# An antibody interface against a Xanthomonas DUF4189 protein

The target, a DUF4189 domain-containing protein from Xanthomonas: MPPDQSAQQQASRPLGKWIKTWGAVAMGEVGLARDYGVSTGKLSKKEAEQDALARCSKNGAANCQVGLAYFNQCVAVGEPQVEGRPDLMGTVSFNGEGSLEKAISSAQAGCEKKNPQNSCKVIYKACTDQVFKKF

The starting antibody Fv: VH: QVQLVQSGAEVKKPGSSVKVSCKASGGNFKFWNISWVRQAPGQGLEWMGSISVKKDITNYAQKFQGRVTITADESTSTAYMELSSLRSEDTAVYYCARIKFAILSHWGQGTLVTVSS VL: DIQMTQSPSSVSASVGDRVTITCRASQGVGDYLNWYQQKPGKAPKLLIYAVDYLLSGVPSRFSGSGSGTDFTLTISSLQPEDFATYYCQQSYSGYTFGQGTKVEIK

Co-folded model of the target and the binder:
């Protein structure tokens, strides 16, 4: 049941509310390497994607694409390896989950499934933060 | 799975032009770079040029500058190579290939172009 | 354009032999050096990229080495399926190939 409004003038008024946010990871190519742009704490999917793409391209990476946009959750990125170095011909796995631990294990497993001849390394992990917005 | 499927063999007369197609699948073609490479009978591989599909920027080997035109159509996921003013020495198998990290990672099956009088 | 020169143009070898193919660039190409295998009537296949990265699924008897202008492909113990033509290719400026090295049965 909602609280009685007649008591509200005496009770503390909420100063604002916590807003769930977006993050994104973009990936591109710089010579013989992958490069990434990451974004967190954004109020829309479009803003997170655009920020991630801008960050990816700022360092000169070509063909930047969003790998994953994620909302109020965690992400991890699994990268296939060959002899301790990134395998450029392999497929990167982007995984969002409700917890960081699940995101990490999903990225590891997803990367191994996509790259059965490789070991995989989680190279990025993060969770979105909520931001406080005053009334 | 990345695949590149090329148009069929062609027979051309000297002085004419040929346009070979290369249909891509298994990825986001907009973000691909495509290279064209030819091989005359019994000879080695010869790079002709490349295109960045998204940027619509081409780079041609000096030998082919002025005779080759490389284009791409995002709506059909297809790259094209057109070679003009054909000569008998242009008889070759023409390959398209995807460029990934400056590496020709995936190749089409090849298209034989025969130029004869 | 950068010129790529392979040596030898052909080699006649027996199963089990060690085969070495060299590739020289007309100027430095950094790590932008790749190796391809081609069998008759087939498109080339990538074997090694960035000088010494062995593509997944390529047998470990293949290896690459070198730097700057001088590069080498080595087959440590030749197998029957390795009789083919091998090409080096630079991708520092354009995408130019060596003339190829045919590995034949002796």
């Amino acid at each position: 049941m909602p609280p009685d409004q007649s008591a509200q003038q005496q009770a503390s008024r909420p100063l604002g509310k916590w807003i769930k946010t977006w993050g994104a990871v973009a990936m591109g190519e710089v010579g013989l390497a992958r490069d990434y742009g990451v974004s967190t704490g954004k109020l829309s999917k479009k803003e997170a994607e655009q920020d991630a793409l801008a960050r990816c391209s700022k360092n000169g990476a070509a063909n930047c694409q969003v790998g994953l946009a994620y909302f109020n959750q965690c992400v991890a990125v699994g990268e296939p390896q060959v002899e301790g170095r990134p395998d450029l011909m392999g497929t990167v796995s982007f995984n969002g989950e409700g917890s960081l631990e699940k995101a990490i294990s999903s990225a590891q497993a997803g990367c191994e499934k996509k790259n059965p001849q490789n070991s995989c390394k989680v190279i990025y992990k993060a969770c979105t933060d909520q931001v406080f917005k005053k009334f | 799975q990345v695949q590149l499927v090329q148009s069929g063999a062609e027979v051309k007369k000297p002085g004419s032009s040929v346009k070979v197609s290369c249909k891509a699948s298994g990825g986001n073609f907009k973000f691909w770079n495509i290279s064209w490479v030819r091989q005359a009978p019994g000879q080695g591989l010869e790079w002709m040029g490349s295109i960045s599909v998204k940027k619509d920027i081409t780079n041609y080997a000096q030998k082919f500058q002025g005779r080759v035109t490389i284009t791409a159509d995002e709506s059909t996921s297809t790259a094209y190579m057109e070679l003009s003013s054909l000569r008998s020495e242009d008889t070759a198998v023409y390959y398209c290939a995807r460029i990934k990290f400056a590496i020709l990672s995936h190749w089409g099956q090849g298209t034989l172009v025969t130029v004869s009088s | 354009d950068i010129q790529m020169t392979q040596s030898p143009s052909s080699v006649s070898a027996s199963v089990g032999d060690r085969v070495t193919i060299t590739c020289r660039a007309s100027q430095g190409v950094g790590d932008y050096l790749n190796w391809y295998q081609q069998k008759p009537g087939k498109a080339p296949k990538l074997l090694i990229y960035a000088v010494d990265y062995l593509l997944s699924g390529v047998p470990s008897r293949f290896s690459g080495s070198g730097s700057g202008t001088d590069f080498t492909l080595t087959i440590s113990s030749l197998q029957p399926e390795d009789f083919a033509t091998y090409y080096c290719q630079q991708s520092y400026s354009g995408y130019t190939f060596g003339q190829g090295t045919k590995v034949e049965i002796k």

Residues are numbered sequentially along each chain. HC and LC mark the antibody's heavy and light chains, and residues without either label belong to the target.

The site brought together three stretches of the target. Along E29 to R34, HC F101 rested against E29, A33 and R34, while HC I103, LC Y32 and LC A50 gathered around L32. Along V82 to M89, LC Y49 hydrogen-bonded to D87 and the L88 backbone, LC CDR-L2 met V82 and R85, and both chains touched L88 and M89. HC F31 lay against the remaining stretch, at N63 and Q65.

All structures and outcomes here come from computed predictions of the interface, and no affinity was measured.

## CDR-H3 and the surroundings of M89

Round 1 changed A to K at HC position 102, in CDR-H3, and the design ranked higher than the start. Neither alanine nor lysine made a steady contact with the target, so the contacts did not explain the gain. HC K102 was carried forward.

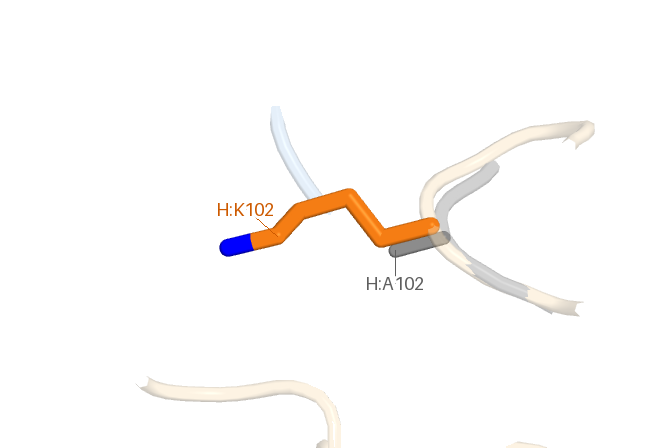
A to K at HC position 102, with the old side chain gray and the new one orange; target residues are blue in close-ups, but none is near enough to appear here. These views use one predicted model apiece and draw its polar contacts as dashes; the text counts only contacts that most of the models share.

In round 2, K to R at HC position 100 left the ranking about level with the best design so far. Lysine had rested against M89, whereas arginine hydrogen-bonded to the L88 backbone, and HC I103 also lost its contact with M89. The new polar bond may have just offset the lost packing. Lysine stayed.

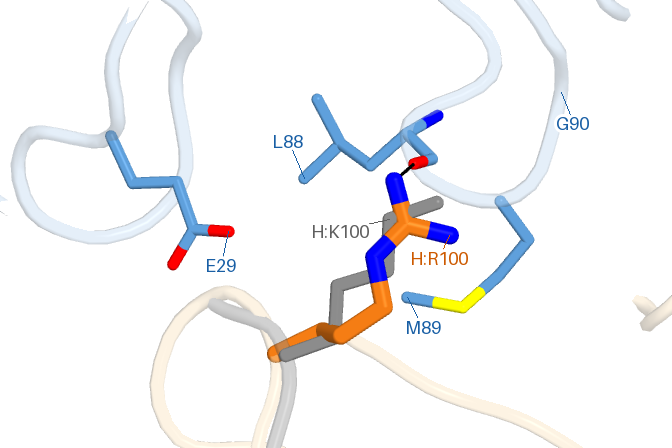
K to R at HC position 100, with target E29, L88, M89 and G90.

Round 3 tried L to V at LC position 55, in CDR-L2, with little effect on predicted stability. Leucine reached M89, but the shorter valine had no steady partner. That contact seemed dispensable, perhaps because other antibody residues also covered M89. The substitution was not kept.

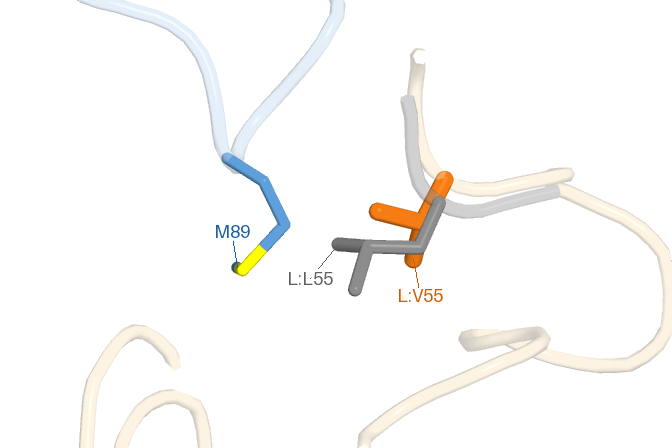
L to V at LC position 55, with target M89.

## CDR-H1 and N63

Round 4's substitution, N to T at HC position 33, was predicted to stabilize the complex. Asparagine had only grazed N63, while threonine formed a hydrogen bond with it. Both are polar, but threonine is shorter and less flexible, which plausibly held its hydroxyl where N63 could use it. HC T33 joined the best design so far.

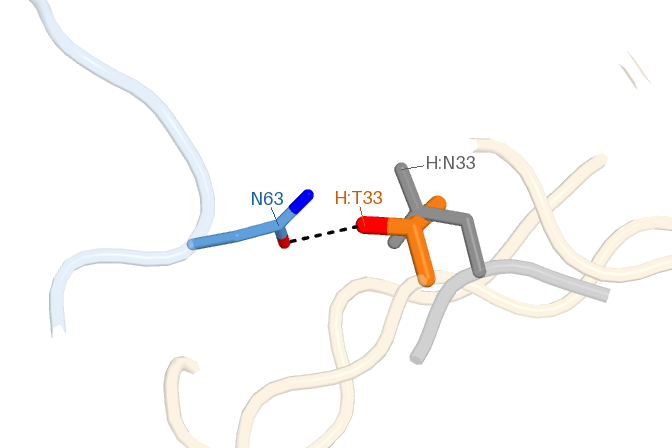
N to T at HC position 33, with target N63.

## Around M89, L32 and R34

Round 5 repeated K to R at HC position 100, now with HC T33 present, and the ranking hardly moved. This time arginine lay against M89 as lysine did, while a hydrogen bond between LC S56 and Q117 disappeared. Either long side chain could apparently offer methionine a suitable surface. Lysine was retained.

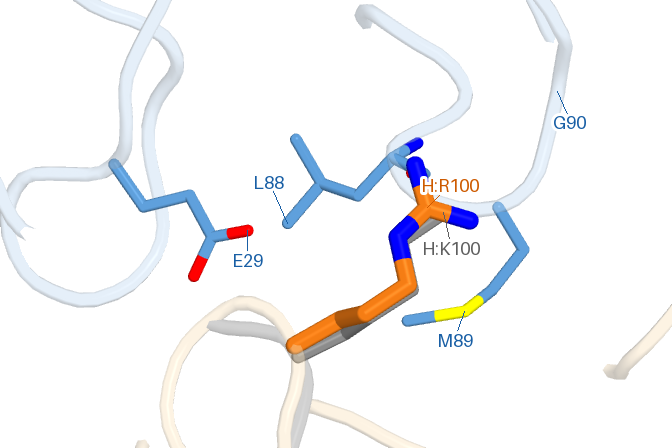
K to R at HC position 100, shown beside target E29, L88, M89 and G90.

D to S at LC position 31, in round 6, ranked about the same as the best design so far. Both residues made only glancing contact with L32, suggesting that the negative charge at this CDR-L1 position mattered little. Aspartate remained.

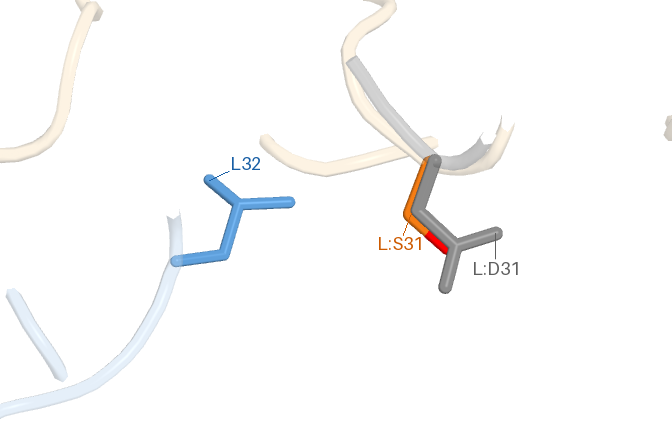
D to S at LC position 31, with target L32.

Round 7 substituted F to Y at HC position 101, in CDR-H3, and was predicted to destabilize the complex. Phenylalanine had nestled among E29, L32, A33, R34 and L88, with a backbone hydrogen bond to E29. Tyrosine preserved most of this and added a hydrogen bond to R34, but lost L32. Accommodating the hydroxyl may have shifted the ring away from that leucine, at a cost the new bond did not repay. Phenylalanine stayed.

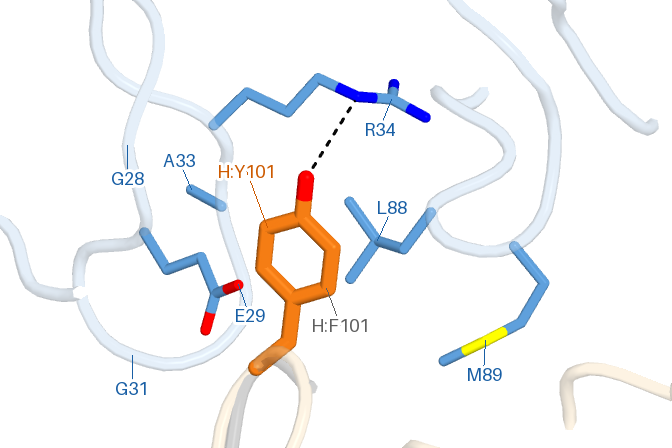
F to Y at HC position 101, with target residues including E29, A33, R34 and L88.

## CDR-L2 and R85

In round 8, D to Y at LC position 52 produced no clear change in rank. Aspartate's salt bridge to R85 vanished, tyrosine found no steady contact, and neighbouring LC Y53 lost touch with V82. The contacts did not explain why these losses were tolerated, although salt bridges exposed to water often contribute little net stability. Aspartate was kept.

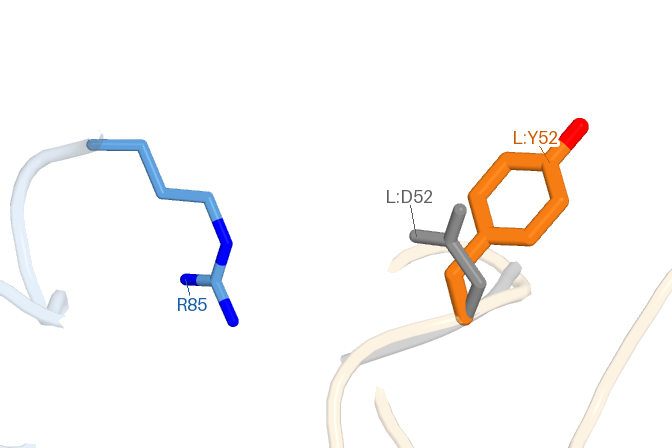
D to Y at LC position 52, with target R85.

## CDR-H3 between E29 and L88

With F to W at HC position 101, round 9 ranked far lower than the best design so far. Tryptophan still touched E29, A33, R34 and L88, and it gained contact with M89 and a hydrogen bond to the L88 backbone. However, it gave up L32 and the backbone hydrogen bond to E29.

The changes spread across the interface. LC L46 came against M89, but HC T33 lost its bond to N63, HC S105 left M89, and LC A50 left L32. The bulkier ring probably altered how the whole antibody sat. Both replacements at this position were larger than phenylalanine and both lost L32, consistent with a site that had little room to spare. The substitution was discarded.

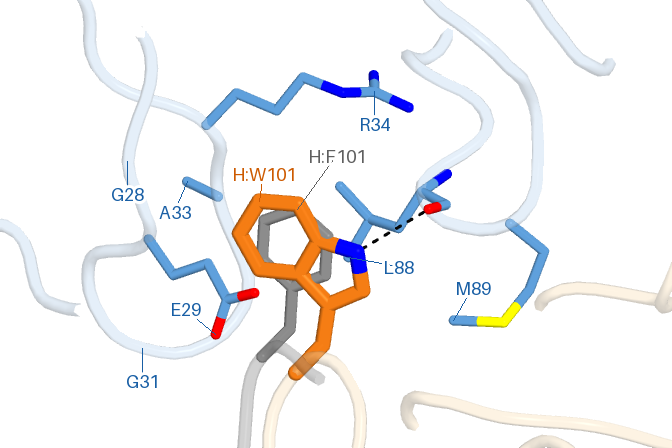
F to W at HC position 101, with target residues including E29, R34, L88 and M89.

## CDR-H1 beside N63 and Q65

Round 10 changed W to N at HC position 32, and predicted stability was essentially unchanged. The large aromatic and the small amide each only brushed N63. Elsewhere, HC K55 gained a hydrogen bond to the A61 backbone, without any evident net benefit. Tryptophan remained.

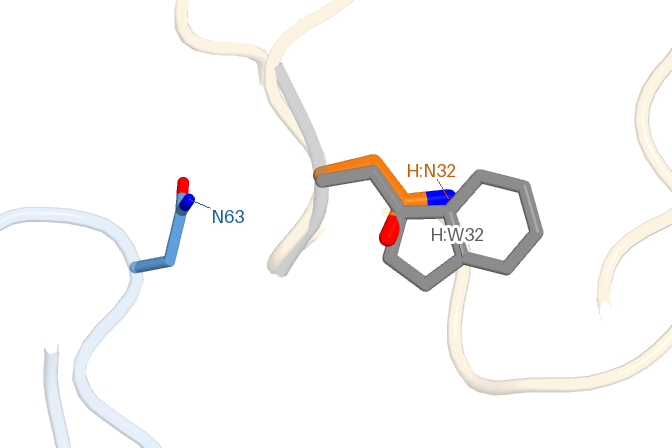
W to N at HC position 32, with target N63.

N to Y at HC position 28 also ranked about level, in round 11. Tyrosine skimmed Q65 just as asparagine had, and the bond from LC S56 to Q117 was lost. The ring apparently found no useful surface at this edge of the site, and it was not carried forward.

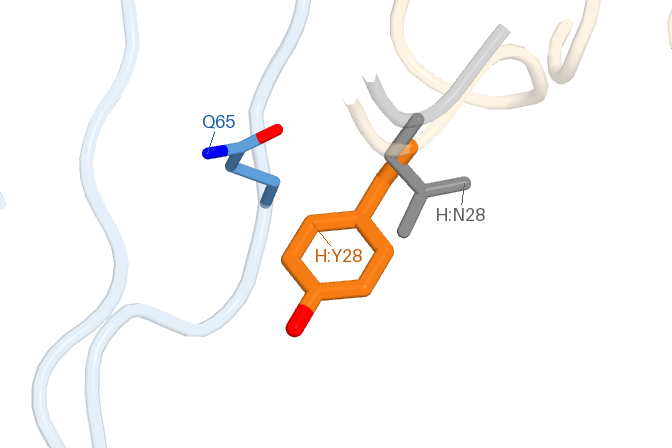
N to Y at HC position 28, with target Q65.

## CDR-L2 along V82 to D87

Round 12 made the substitution Y to F at LC position 53, and the design ranked higher. Tyrosine had touched V82 and R85 and hydrogen-bonded to R85. Phenylalanine gave up that bond but kept both neighbours and extended its contact to P86 and D87, while LC A50 lost contact with L32. Removing the hydroxyl may have freed the ring to settle more fully along the target loop. This became the best design so far.

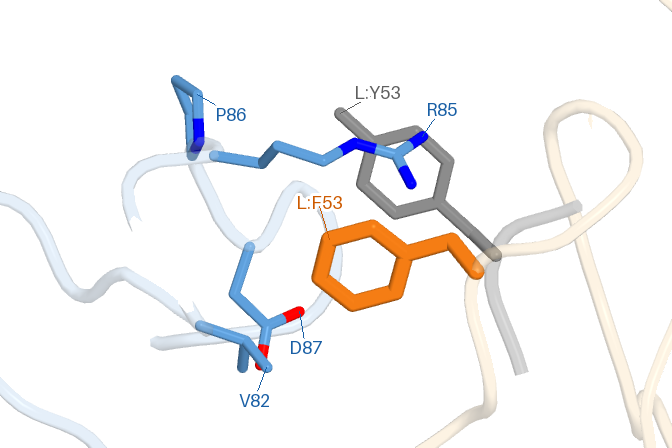
Y to F at LC position 53, with target V82, R85, P86 and D87.

## The CDR-H1 and CDR-L1 edges

In round 13, W to M at HC position 32 made no appreciable difference to the ranking. Methionine, like tryptophan, scarcely reached N63. Aromatic, polar and flexible nonpolar residues had all fared similarly here, suggesting that this side chain contributed little to the interface. Tryptophan stayed.

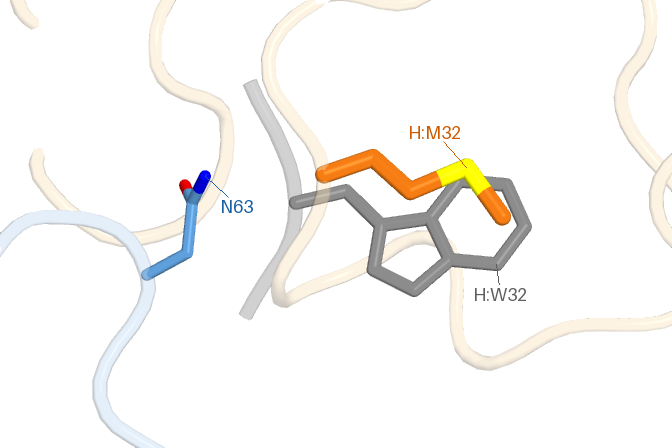
W to M at HC position 32, with target N63.

Round 14 tried D to N at LC position 31 and was predicted to leave the complex about as stable as before. Asparagine removed the charge while preserving the shape, and contact with L32 remained marginal. As with serine, the target seemed indifferent, and aspartate was retained.

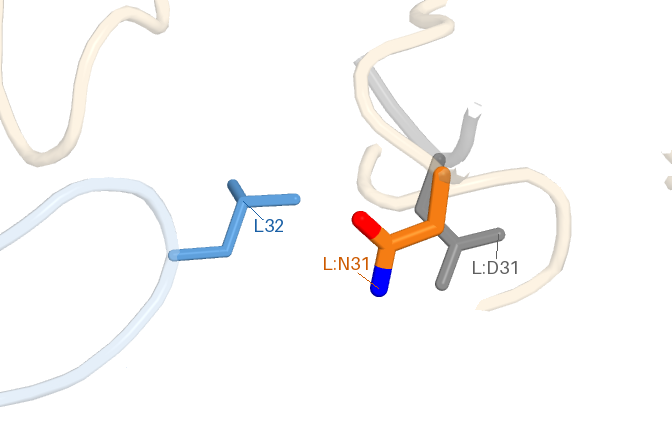
D to N at LC position 31, with target L32.

## The whole interface

The best design overall came from round 12. It combined A to K at HC position 102, N to T at HC position 33 and Y to F at LC position 53. It ranked far higher than the start, and its interface was predicted with confidence.

The final sequence: VH: QVQLVQSGAEVKKPGSSVKVSCKASGGNFKFWTISWVRQAPGQGLEWMGSISVKKDITNYAQKFQGRVTITADESTSTAYMELSSLRSEDTAVYYCARIKFKILSHWGQGTLVTVSS VL: DIQMTQSPSSVSASVGDRVTITCRASQGVGDYLNWYQQKPGKAPKLLIYAVDFLLSGVPSRFSGSGSGTDFTLTISSLQPEDFATYYCQQSYSGYTFGQGTKVEIK

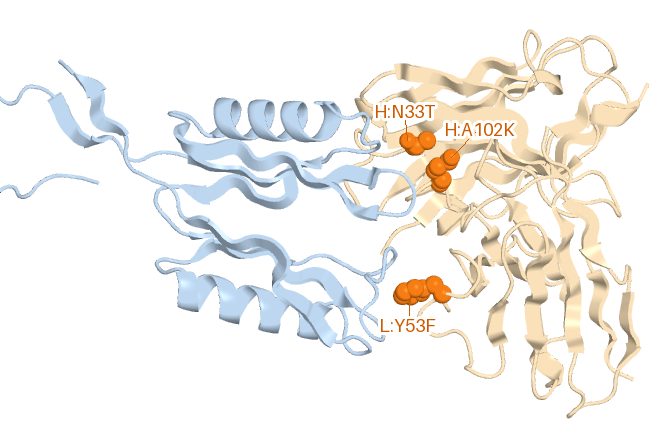
The final complex, with the target pale blue, the antibody pale orange and the side chains that differ from the start as orange spheres.

## What this target wants from a binder

The predictions favored phenylalanine at HC position 101, fitted among E29, L32, A33, R34 and L88, and at LC position 53, lying along the loop from V82 to D87. They also favored a compact hydrogen-bonding threonine at HC position 33 facing N63, which the backbones of HC T33 and HC I99 engaged as well. Lysine was preferred to alanine at HC position 102, for no visible reason.

Around these positions, the modelled interface covered the target's hydrophobic loop residues. LC Y32 and HC I103 met L32, while HC K100, HC I103, HC S105 and LC L55 surrounded M89. LC Y49 combined contact with L88 and M89 with hydrogen bonds to D87 and the L88 backbone, and HC F31 covered C64 and Q65. Most of these were never varied, so their individual importance remained untested.

The substitutions tried at HC positions 28, 32 and 100 and LC positions 31, 52 and 55 made little difference. What the predictions argued against was enlarging the ring at HC position 101, above all to tryptophan. At both HC position 101 and LC position 53, they favored the broader contact of a plain phenyl ring over tyrosine's extra hydrogen bond.